Target, a DUF4258 domain-containing protein from Candidatus Levybacteria: MVSSSIVWTNHALLRLRARKLSRQIVEEAVLAPDKTLVNKKGSTEYHKIVKNQTIVAVVKKNEKGEGVVVSAWCNPPNPGTRDFRQKKRYYQMQNASFAKKLWLTFLDQIGL

Starting binder, a nanobody numbered sequentially along its chain: QVQLQESGGGLVMTGGSLRLSCAVSGRIDSLYAVAWFRQAPGKEREFVSGMLVAVNIKYSADSVKDRFTISRDKTKNTVYLQMNSLKPEDTAVYYCAATSKLFTRSGFSPEEYDYWGQGTQVTVSS

A model of the two together, with the target as the first chain:
């Protein structure tokens, strides 16, 4: 078994739960990525393909020099998450009639 | 192009401490990862502790995680392994290893590392 020094804030952990992502899978993406890149903000992105999803973790160093996961998500999003509902709505809107677009916009306004 | 040289090994009593050093001939910041491995007589080389250089994320075998700490000194271009609460089962040749490439599977496998030092002996007596 292996342990890591990856730091997690309460905010990052709450976002992870909301996206139905485990801490374990995100840490695997950081420790054994398929691809890395530096994004426009200068942070390191770790990408790992797990089955049919890409797990993305964004890591920055804090003031103590520790590696902190500041964001993580998956593509495609997990069912039952806001990201999943928003992606589904996007595709519904692309082919929708005007009336349906209005209905879908109403659903967005009330959180559906 | 990268050369690694370990130092700081020796004989120490159970419960003692020792700090290993790994001098890097190139720039550490050009490396993707650096790690320590060890090999006891009659055993396979095993992972001890490693570091993803760009983000200073450390990862350690559970058997040493509370006792050993990997670190680096940017000004001296050196990687360290601080070993505390040493036990006889920690007796081994310790190797410094590094790579400039992404891991294909994990940083725990020796095959992932392109550059290796000569090793330094650590002996922990009862």
């Amino acid at each position: 078994m292996v342990s890591s020094s990856i730091v997690w804030t309460n905010h990052a952990l709450l976002r992870l739960r909301a996206r139905k992502l485990s801490r374990q899978i995100v840490e695997e993406a950081v420790l054994a990525p398929d691809k890395t890149l530096v994004n426009k903000k200068g942070s390191t992105e770790y990408h790992k393909i797990v089955k049919n999803q890409t797990i993305v973790a964004v890591v920055k160093k804090n003031e103590k020099g520790e590696g902190v996961v500041v964001s993580a998500w998956c593509n495609p999003p997990n069912p039952g998450t806001r990201d999943f509902r928003q992606k589904k709505r996007y595709y519904q809107m692309q082919n929708a009639s005007f009336a349906k677009k209005l209905w879908l916009t109403f659903l967005d306004q009330i959180g559906l | 192009q990268v050369q690694l040289q370990e130092s700081g090994g020796g004989l120490v009593m159970t419960g003692g401490s020792l700090r290993l050093s790994c001098a890097v001939s190139g720039r550490i910041d050009s490396l993707y990862a650096v790690a320590w491995f060890r090999q006891a007589p009659g055993k396979e080389r095993e992972f001890v502790s490693g570091m993803l250089v760009a983000v200073n994320i450390k990862y350690s075998a559970d058997s040493v995680k509370d006792r050993f700490t990997i670190s680096r000194d940017k000004t001296k271009n050196t990687v360290y392994l601080q070993m505390n609460s040493l036990k006889p089962e920690d007796t081994a040749v310790y190797y410094c290893a590094a790579t400039s490439k992404l891991f294909t599977r994990s940083g725990f496998s020796p095959e992932e590392y392109d550059y290796w030092g000569q090793g330094t002996q650590v002996t922990v007596s009862s």

The site took in the target's N-terminal residues M1 to I6, the stretch from V30 to T36, and strand residues including Y46, V59 and G67. The binder's CDR2 and neighboring framework paired backbone to backbone with target M1, S3 and S5, while CDR3 touched V2, K35 and T36. All structures and binding changes here came from computational prediction, and none was measured. Swaps always refer to binder positions.

## Round 1

The swaps were L to P at position 52, which lay against target V30, and N to D at 56, which hydrogen-bonded to the target's G65 backbone. For predicted binding, the pair was strongly detrimental. No reliable pose emerged. Proline may have distorted CDR2, and aspartate lacks asparagine's side-chain hydrogen-bond donor.

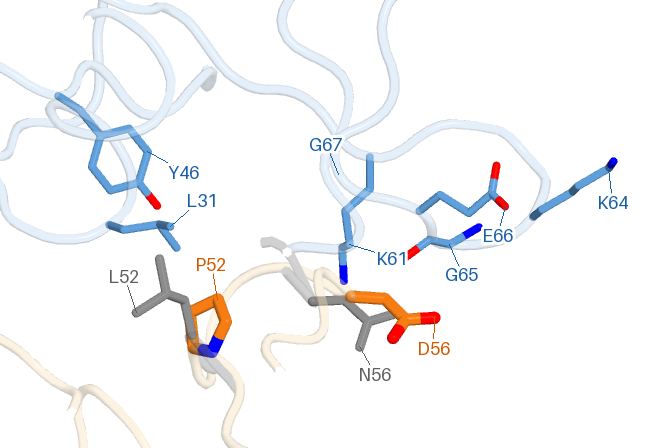
L to P at 52 and N to D at 56, laid onto the earlier pose near target L31, Y46 and G65, with old side chains gray, new ones orange and target residues blue. Only one of the repeated predictions is pictured each time, with dashes for its possible hydrogen bonds; the description keeps to bonds found in a majority of the models.

## Round 2

L to H at position 52 came with Y to F at 59, which rested on target S4 and L31. Predicted affinity fell steeply, and the complex could not be placed with confidence. Polar histidine may have suited V30 poorly, or the tyrosine hydroxyl may have mattered.

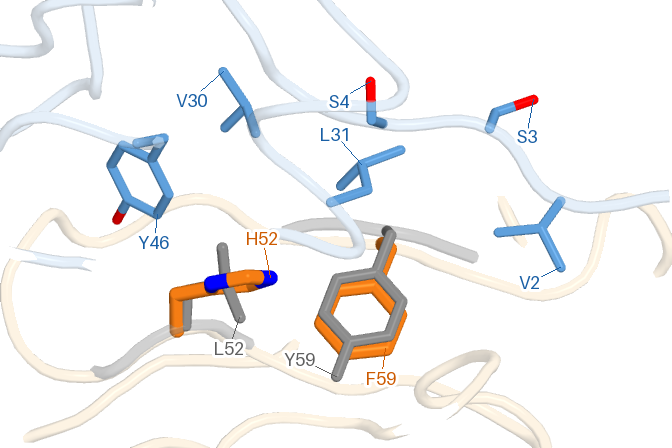
L to H at 52 and Y to F at 59, with target S4, V30 and L31.

## Round 3

This round combined K to T at position 58, L to I at 102 and S to G at 106. K58's backbone had bonded to target S5, L102 had leaned on target K35 and T36, and S106 had grazed target A32. Modelled binding strength grew, and the variant became the running best. T58 added a hydrogen bond to S5, a possible benefit, while I102 and G106 made only light contact. No swap could be credited alone.

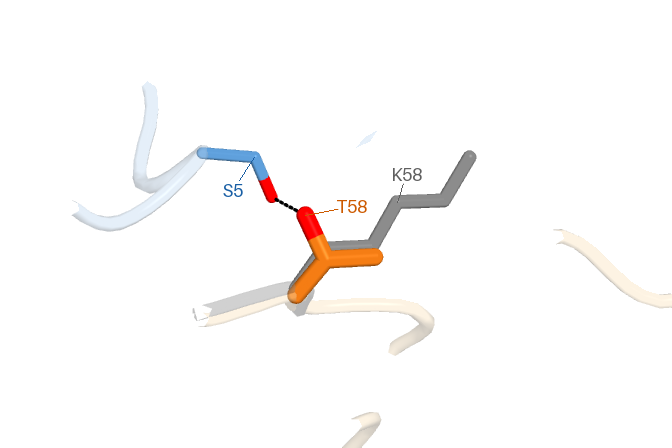
K to T at 58, beside target S5.

## Round 4

The swaps were Y to V at position 32, I to V at 57 and R to Y at 105. Y32 had brushed target V30, P33, T36 and Y46, I57 had nestled against target I6 and G67, and R105 had skimmed A32. Together they strongly disfavored predicted binding, leaving no dependable pose. Shortening residue 57 may have underfilled a hydrophobic spot.

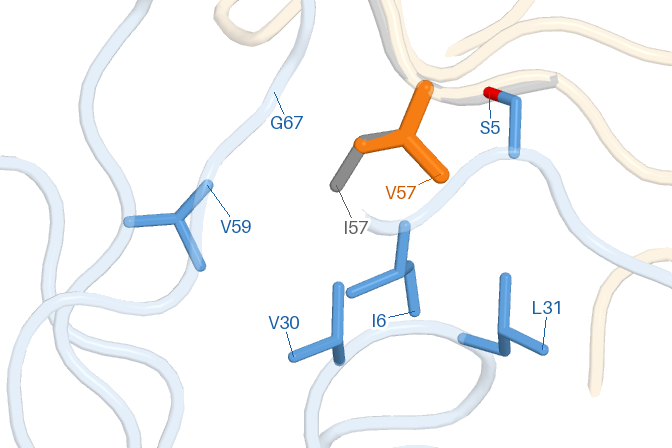
I to V at 57, with target I6, V59 and G67.

## Round 5

T to K at position 58, which bonded to target S5, accompanied I to R at 102, which lightly touched target P33 through T36. Against the running best, the computed result was worse. K58 kept the backbone bonds but lost threonine's extra one. R102 hydrogen-bonded to T36, perhaps too little return for confining a flexible, charged side chain.

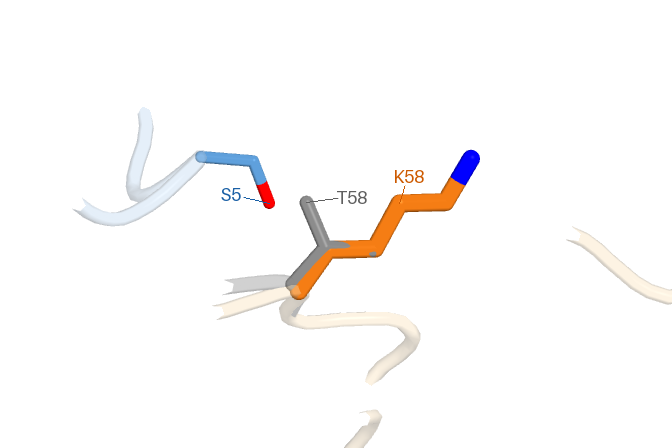
T to K at 58, next to target S5.

## Round 6

Three residues became isoleucine: Y to I at position 32, L to I at 52 and F to I at 108. They had respectively grazed the target around P33, rested on its V30 and rested on its V2. The predicted effect was severely detrimental. I52 reached V30 and L31, but I32 had no stable contact and I108 hardly met V2. Losing both aromatic rings may have cost too much surface.

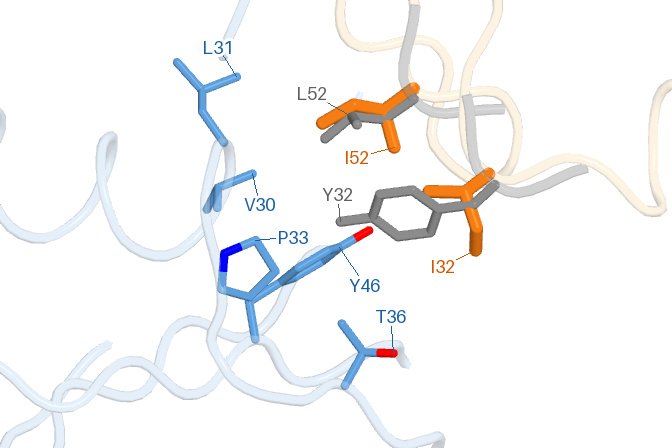
L to I at 52 and Y to I at 32, with target V30, L31 and P33.

## Round 7

The swaps were I to K at position 102, R to S at 105 and G to R at 106, all in light contact within target L31 to T36. Expected affinity decreased. K102 bonded to the T36 backbone, S105 stayed peripheral, and R106 formed a salt bridge with target E28. These gains did not explain the drop, though losing I102 or R105 might have.

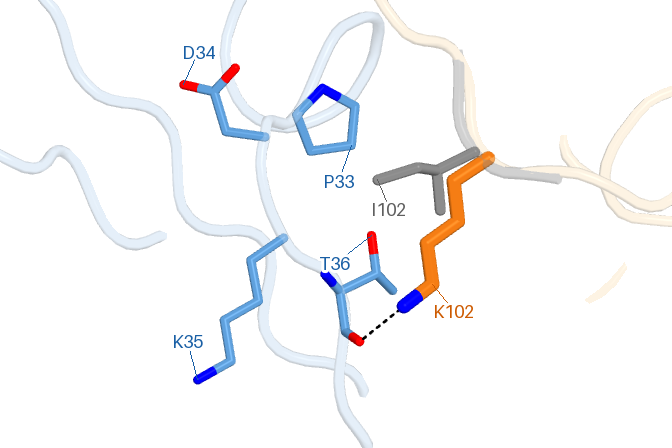
I to K at 102, with target P33 through T36.

## Round 8

T to K at position 58 joined I to P at 102 and G to Y at 106. The old residues had bonded to target S5, brushed P33 through T36, and brushed L31 and A32, respectively. Predicted binding weakened. K58 kept only its backbone bonds, P102 met T36 and Y106 met A32. Binder L52 lost V30 for Y46, while V55 lost Y46, suggesting that CDR2 sat differently.

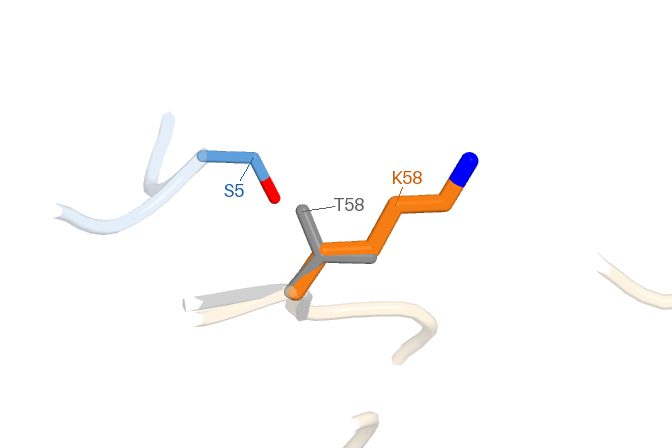
T to K at 58, alongside target S5.

## Round 9

V to S at position 55 came with I to N at 102. V55 had lain against target Y46 and V59 and paired with the G67 backbone, while I102 had grazed P33 through T36. The combination disfavored modelled binding. S55 kept those contacts and added a hydrogen bond to Y46, and N102 touched only lightly. Both positions may have preferred nonpolar side chains.

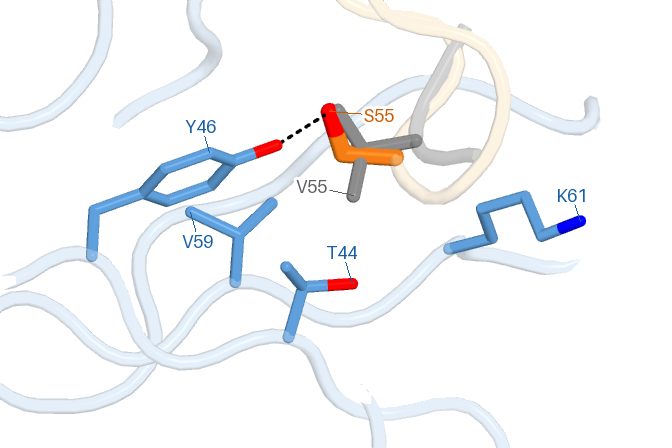
V to S at 55, with target Y46 and V59.

## Round 10

The swaps were T to K at position 58, F to L at 103 and T to L at 104. T58 had bonded to target S5, F103 had skimmed target L31 and P33, and T104 had no lasting contact. This variant was predicted to bind better and replaced the running best. L104 settled against target D34, a plausible source of the gain, while L103 touched lightly. K58 kept its backbone bonds, so threonine's extra bond appeared dispensable.

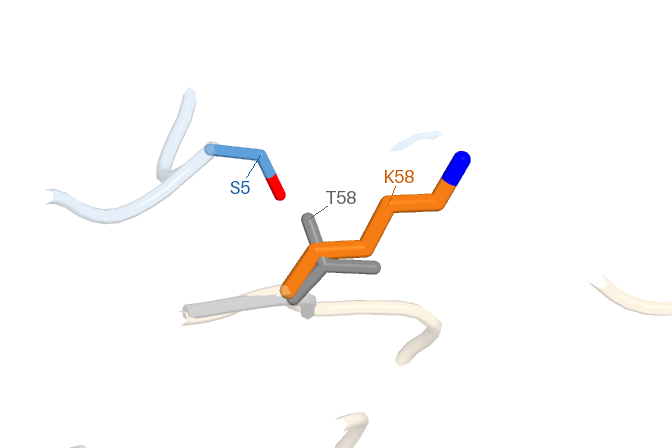
T to K at 58, by target S5.

## Round 11

This round combined I to T at position 28, I to R at 102 and L to S at 104. I28 had no regular contact, I102 now rested on target P33, K35 and T36, and L104 lay on D34. The set was detrimental to predicted binding. T28 stayed clear, R102 bonded to the P33 and D34 backbone, and S104 merely brushed A32 and P33. The new bonds probably did not repay the lost nonpolar contact.

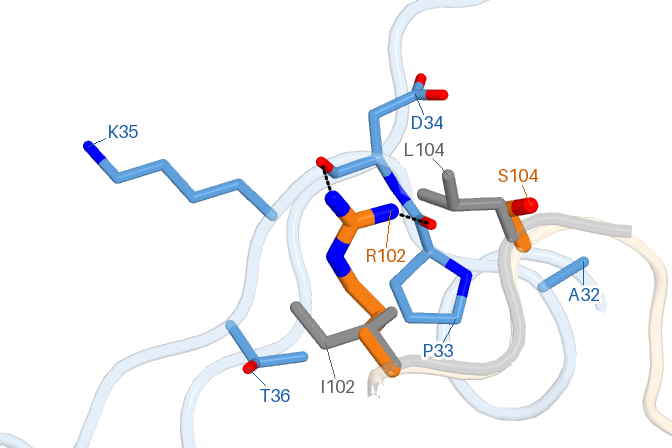
I to R at 102 and L to S at 104, with target A32 through T36.

## Round 12

The swaps were N to L at position 56, Y to R at 59 and I to N at 102. N56 had bonded to target G65, Y59 had covered L31, and I102 had contacted P33, K35 and T36. Computed affinity dropped sharply, with no trustworthy pose. Leucine's side chain could not hydrogen-bond, and arginine beside L31 was probably a poor match.

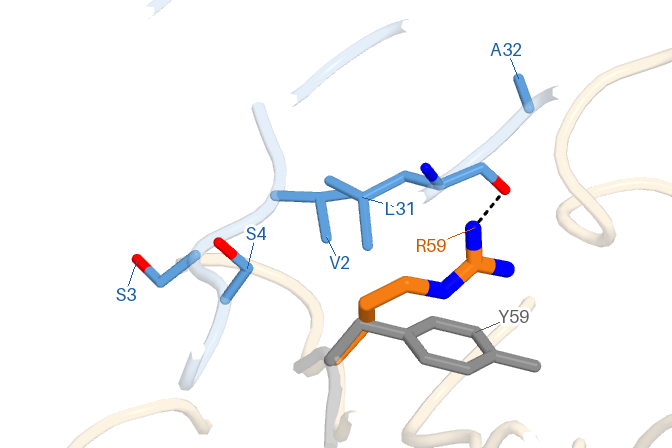
Y to R at 59, with target S4 and L31.

## Round 13

I to R at position 102 and L to S at 104 returned, now with R to N at 105. The old residues had lain along target A32 to T36, R105 only grazing A32. Predicted binding strength shrank greatly. R102 again bonded to the P33 and D34 backbone, while S104 and N105 just reached A32. The steeper fall than in round 11 hinted that R105 mattered, although position 28 also differed.

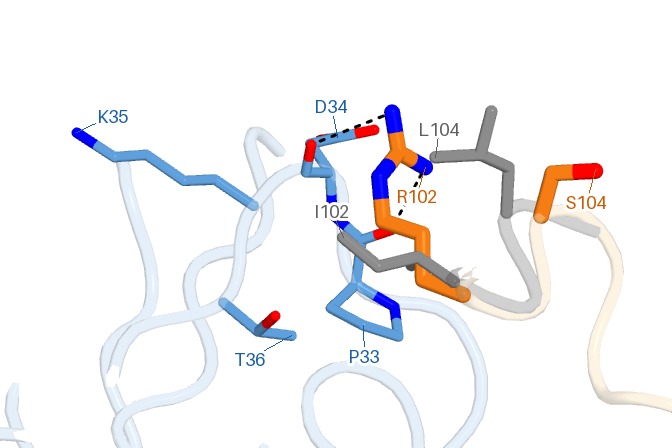
I to R at 102 and L to S at 104, with target P33 through T36.

## Round 14

G to R at position 106, which skimmed target L31 and A32, accompanied Y to M at 113, which had no consistent contact. The pair favored predicted binding and was carried forward. R106 only brushed A32, and M113 stayed clear. Elsewhere, binder F47 gained target V2, Y59 gained S4, and I102 traded its packing for a backbone hydrogen bond to T36. Any benefit was probably indirect.

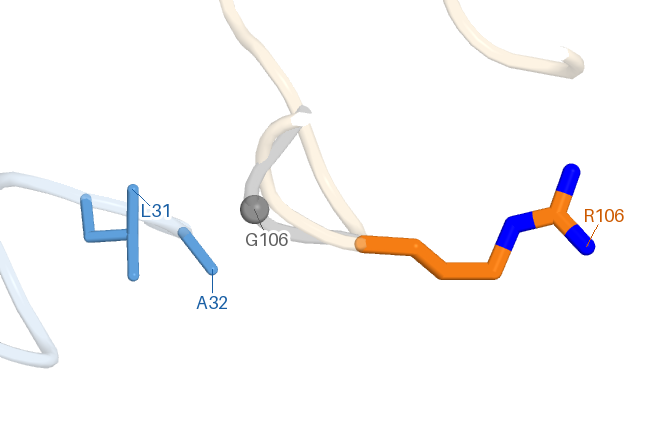
G to R at 106, with target L31 and A32.

## Round 15

The swaps were L to M at position 52, by now only grazing target V30 and Y46, and L to V at 104, lightly touching target L31 to P33. Relative to the running best, the prediction was far worse. M52 lay against V30 and L31, while V104 just reached P33. Binder I102 lost its T36 bond and L103 lost K35, suggesting that CDR3 had loosened.

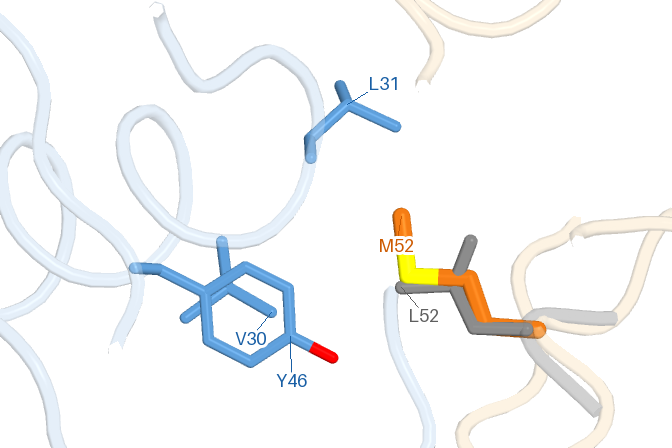
L to M at 52, with target V30, L31 and Y46.

## Round 16

I to S at position 57, which sat against target I6 and G67, came with F to M at 108, now resting on target L31. For modelled binding this was highly detrimental, and no credible pose remained. As in rounds 4 and 6, reducing bulk at these positions may have left hydrophobic surface uncovered.

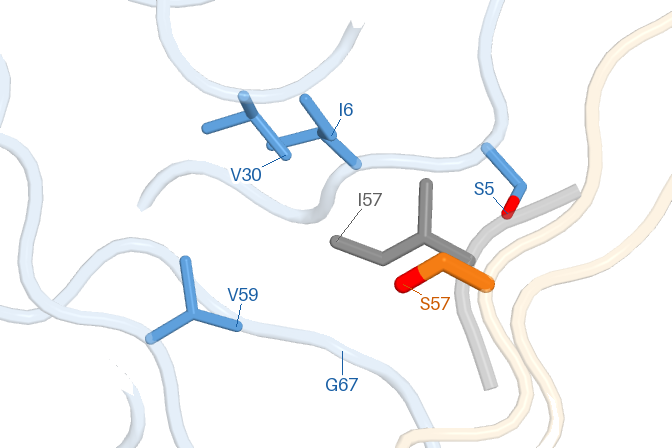
I to S at 57, laid onto the earlier pose near target I6, V59 and G67.

## Round 17

Y to I at position 59, which rested on target S4 and L31, joined L to V at 104, which grazed L31 to P33. Expected affinity decreased greatly. I59 contacted V2 and L31, and V104 touched A32 and P33 lightly. Binder F108 lost L31, and the I102 bond and L103 contact lost in round 15 vanished again, casting suspicion on the shared valine.

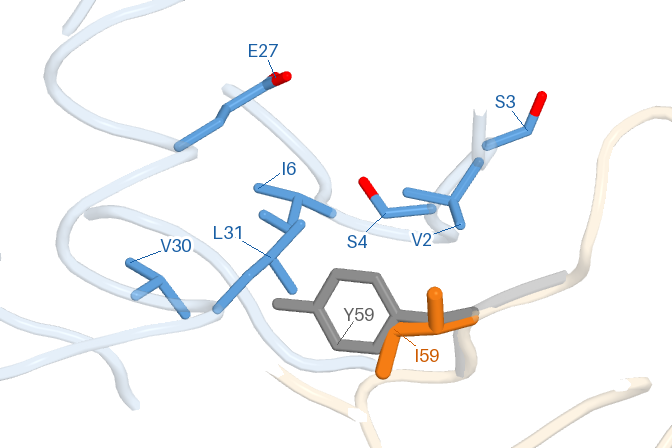
Y to I at 59, with target V2, S4 and L31.

## What the target wants

The best design overall came from round 14: QVQLQESGGGLVMTGGSLRLSCAVSGRIDSLYAVAWFRQAPGKEREFVSGMLVAVNIKYSADSVKDRFTISRDKTKNTVYLQMNSLKPEDTAVYYCAATSKILLRRGFSPEEMDYWGQGTQVTVSS

It carried L to I at 102, F to L at 103, T to L at 104, S to R at 106 and Y to M at 113. Its interface was modelled confidently, and it was predicted to bind far better than the start.

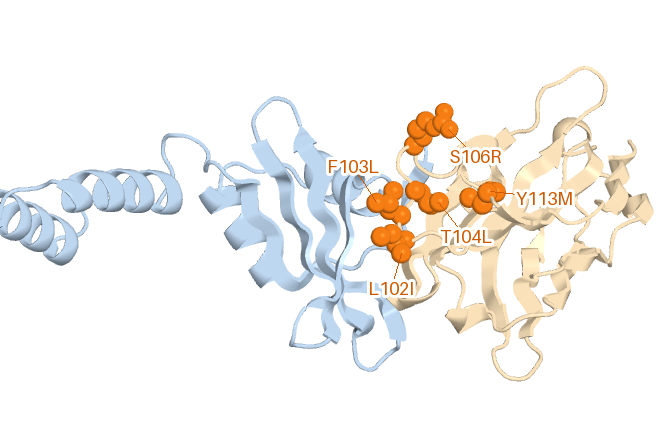
The final complex, with the target pale blue, the binder pale orange and side chains differing from the start as orange spheres.

The predictions favored keeping the backbone pairing of binder V55, K58, S60 and D62 with target G67, S5, S3 and M1, along with N56's hydrogen bond to G65. Position 58 accepted lysine or threonine. Around this pairing they favored nonpolar or aromatic binder side chains: V55 on target V59, I57 on I6, F47 on V2, and Y59 and F108 on L31. Every variant replacing L52, N56, I57, Y59 or F108 was predicted to bind far worse, though always alongside other swaps.

In CDR3, the predictions favored aliphatic residues at 102 to 104, with I102's backbone bonded to target T36 and L103 against D34 and K35. They also favored keeping R105, which ended in a salt bridge with target D34. They argued against polar or charged residues or proline at 102, shorter side chains at 104, and giving up nonpolar contact merely to add a hydrogen bond.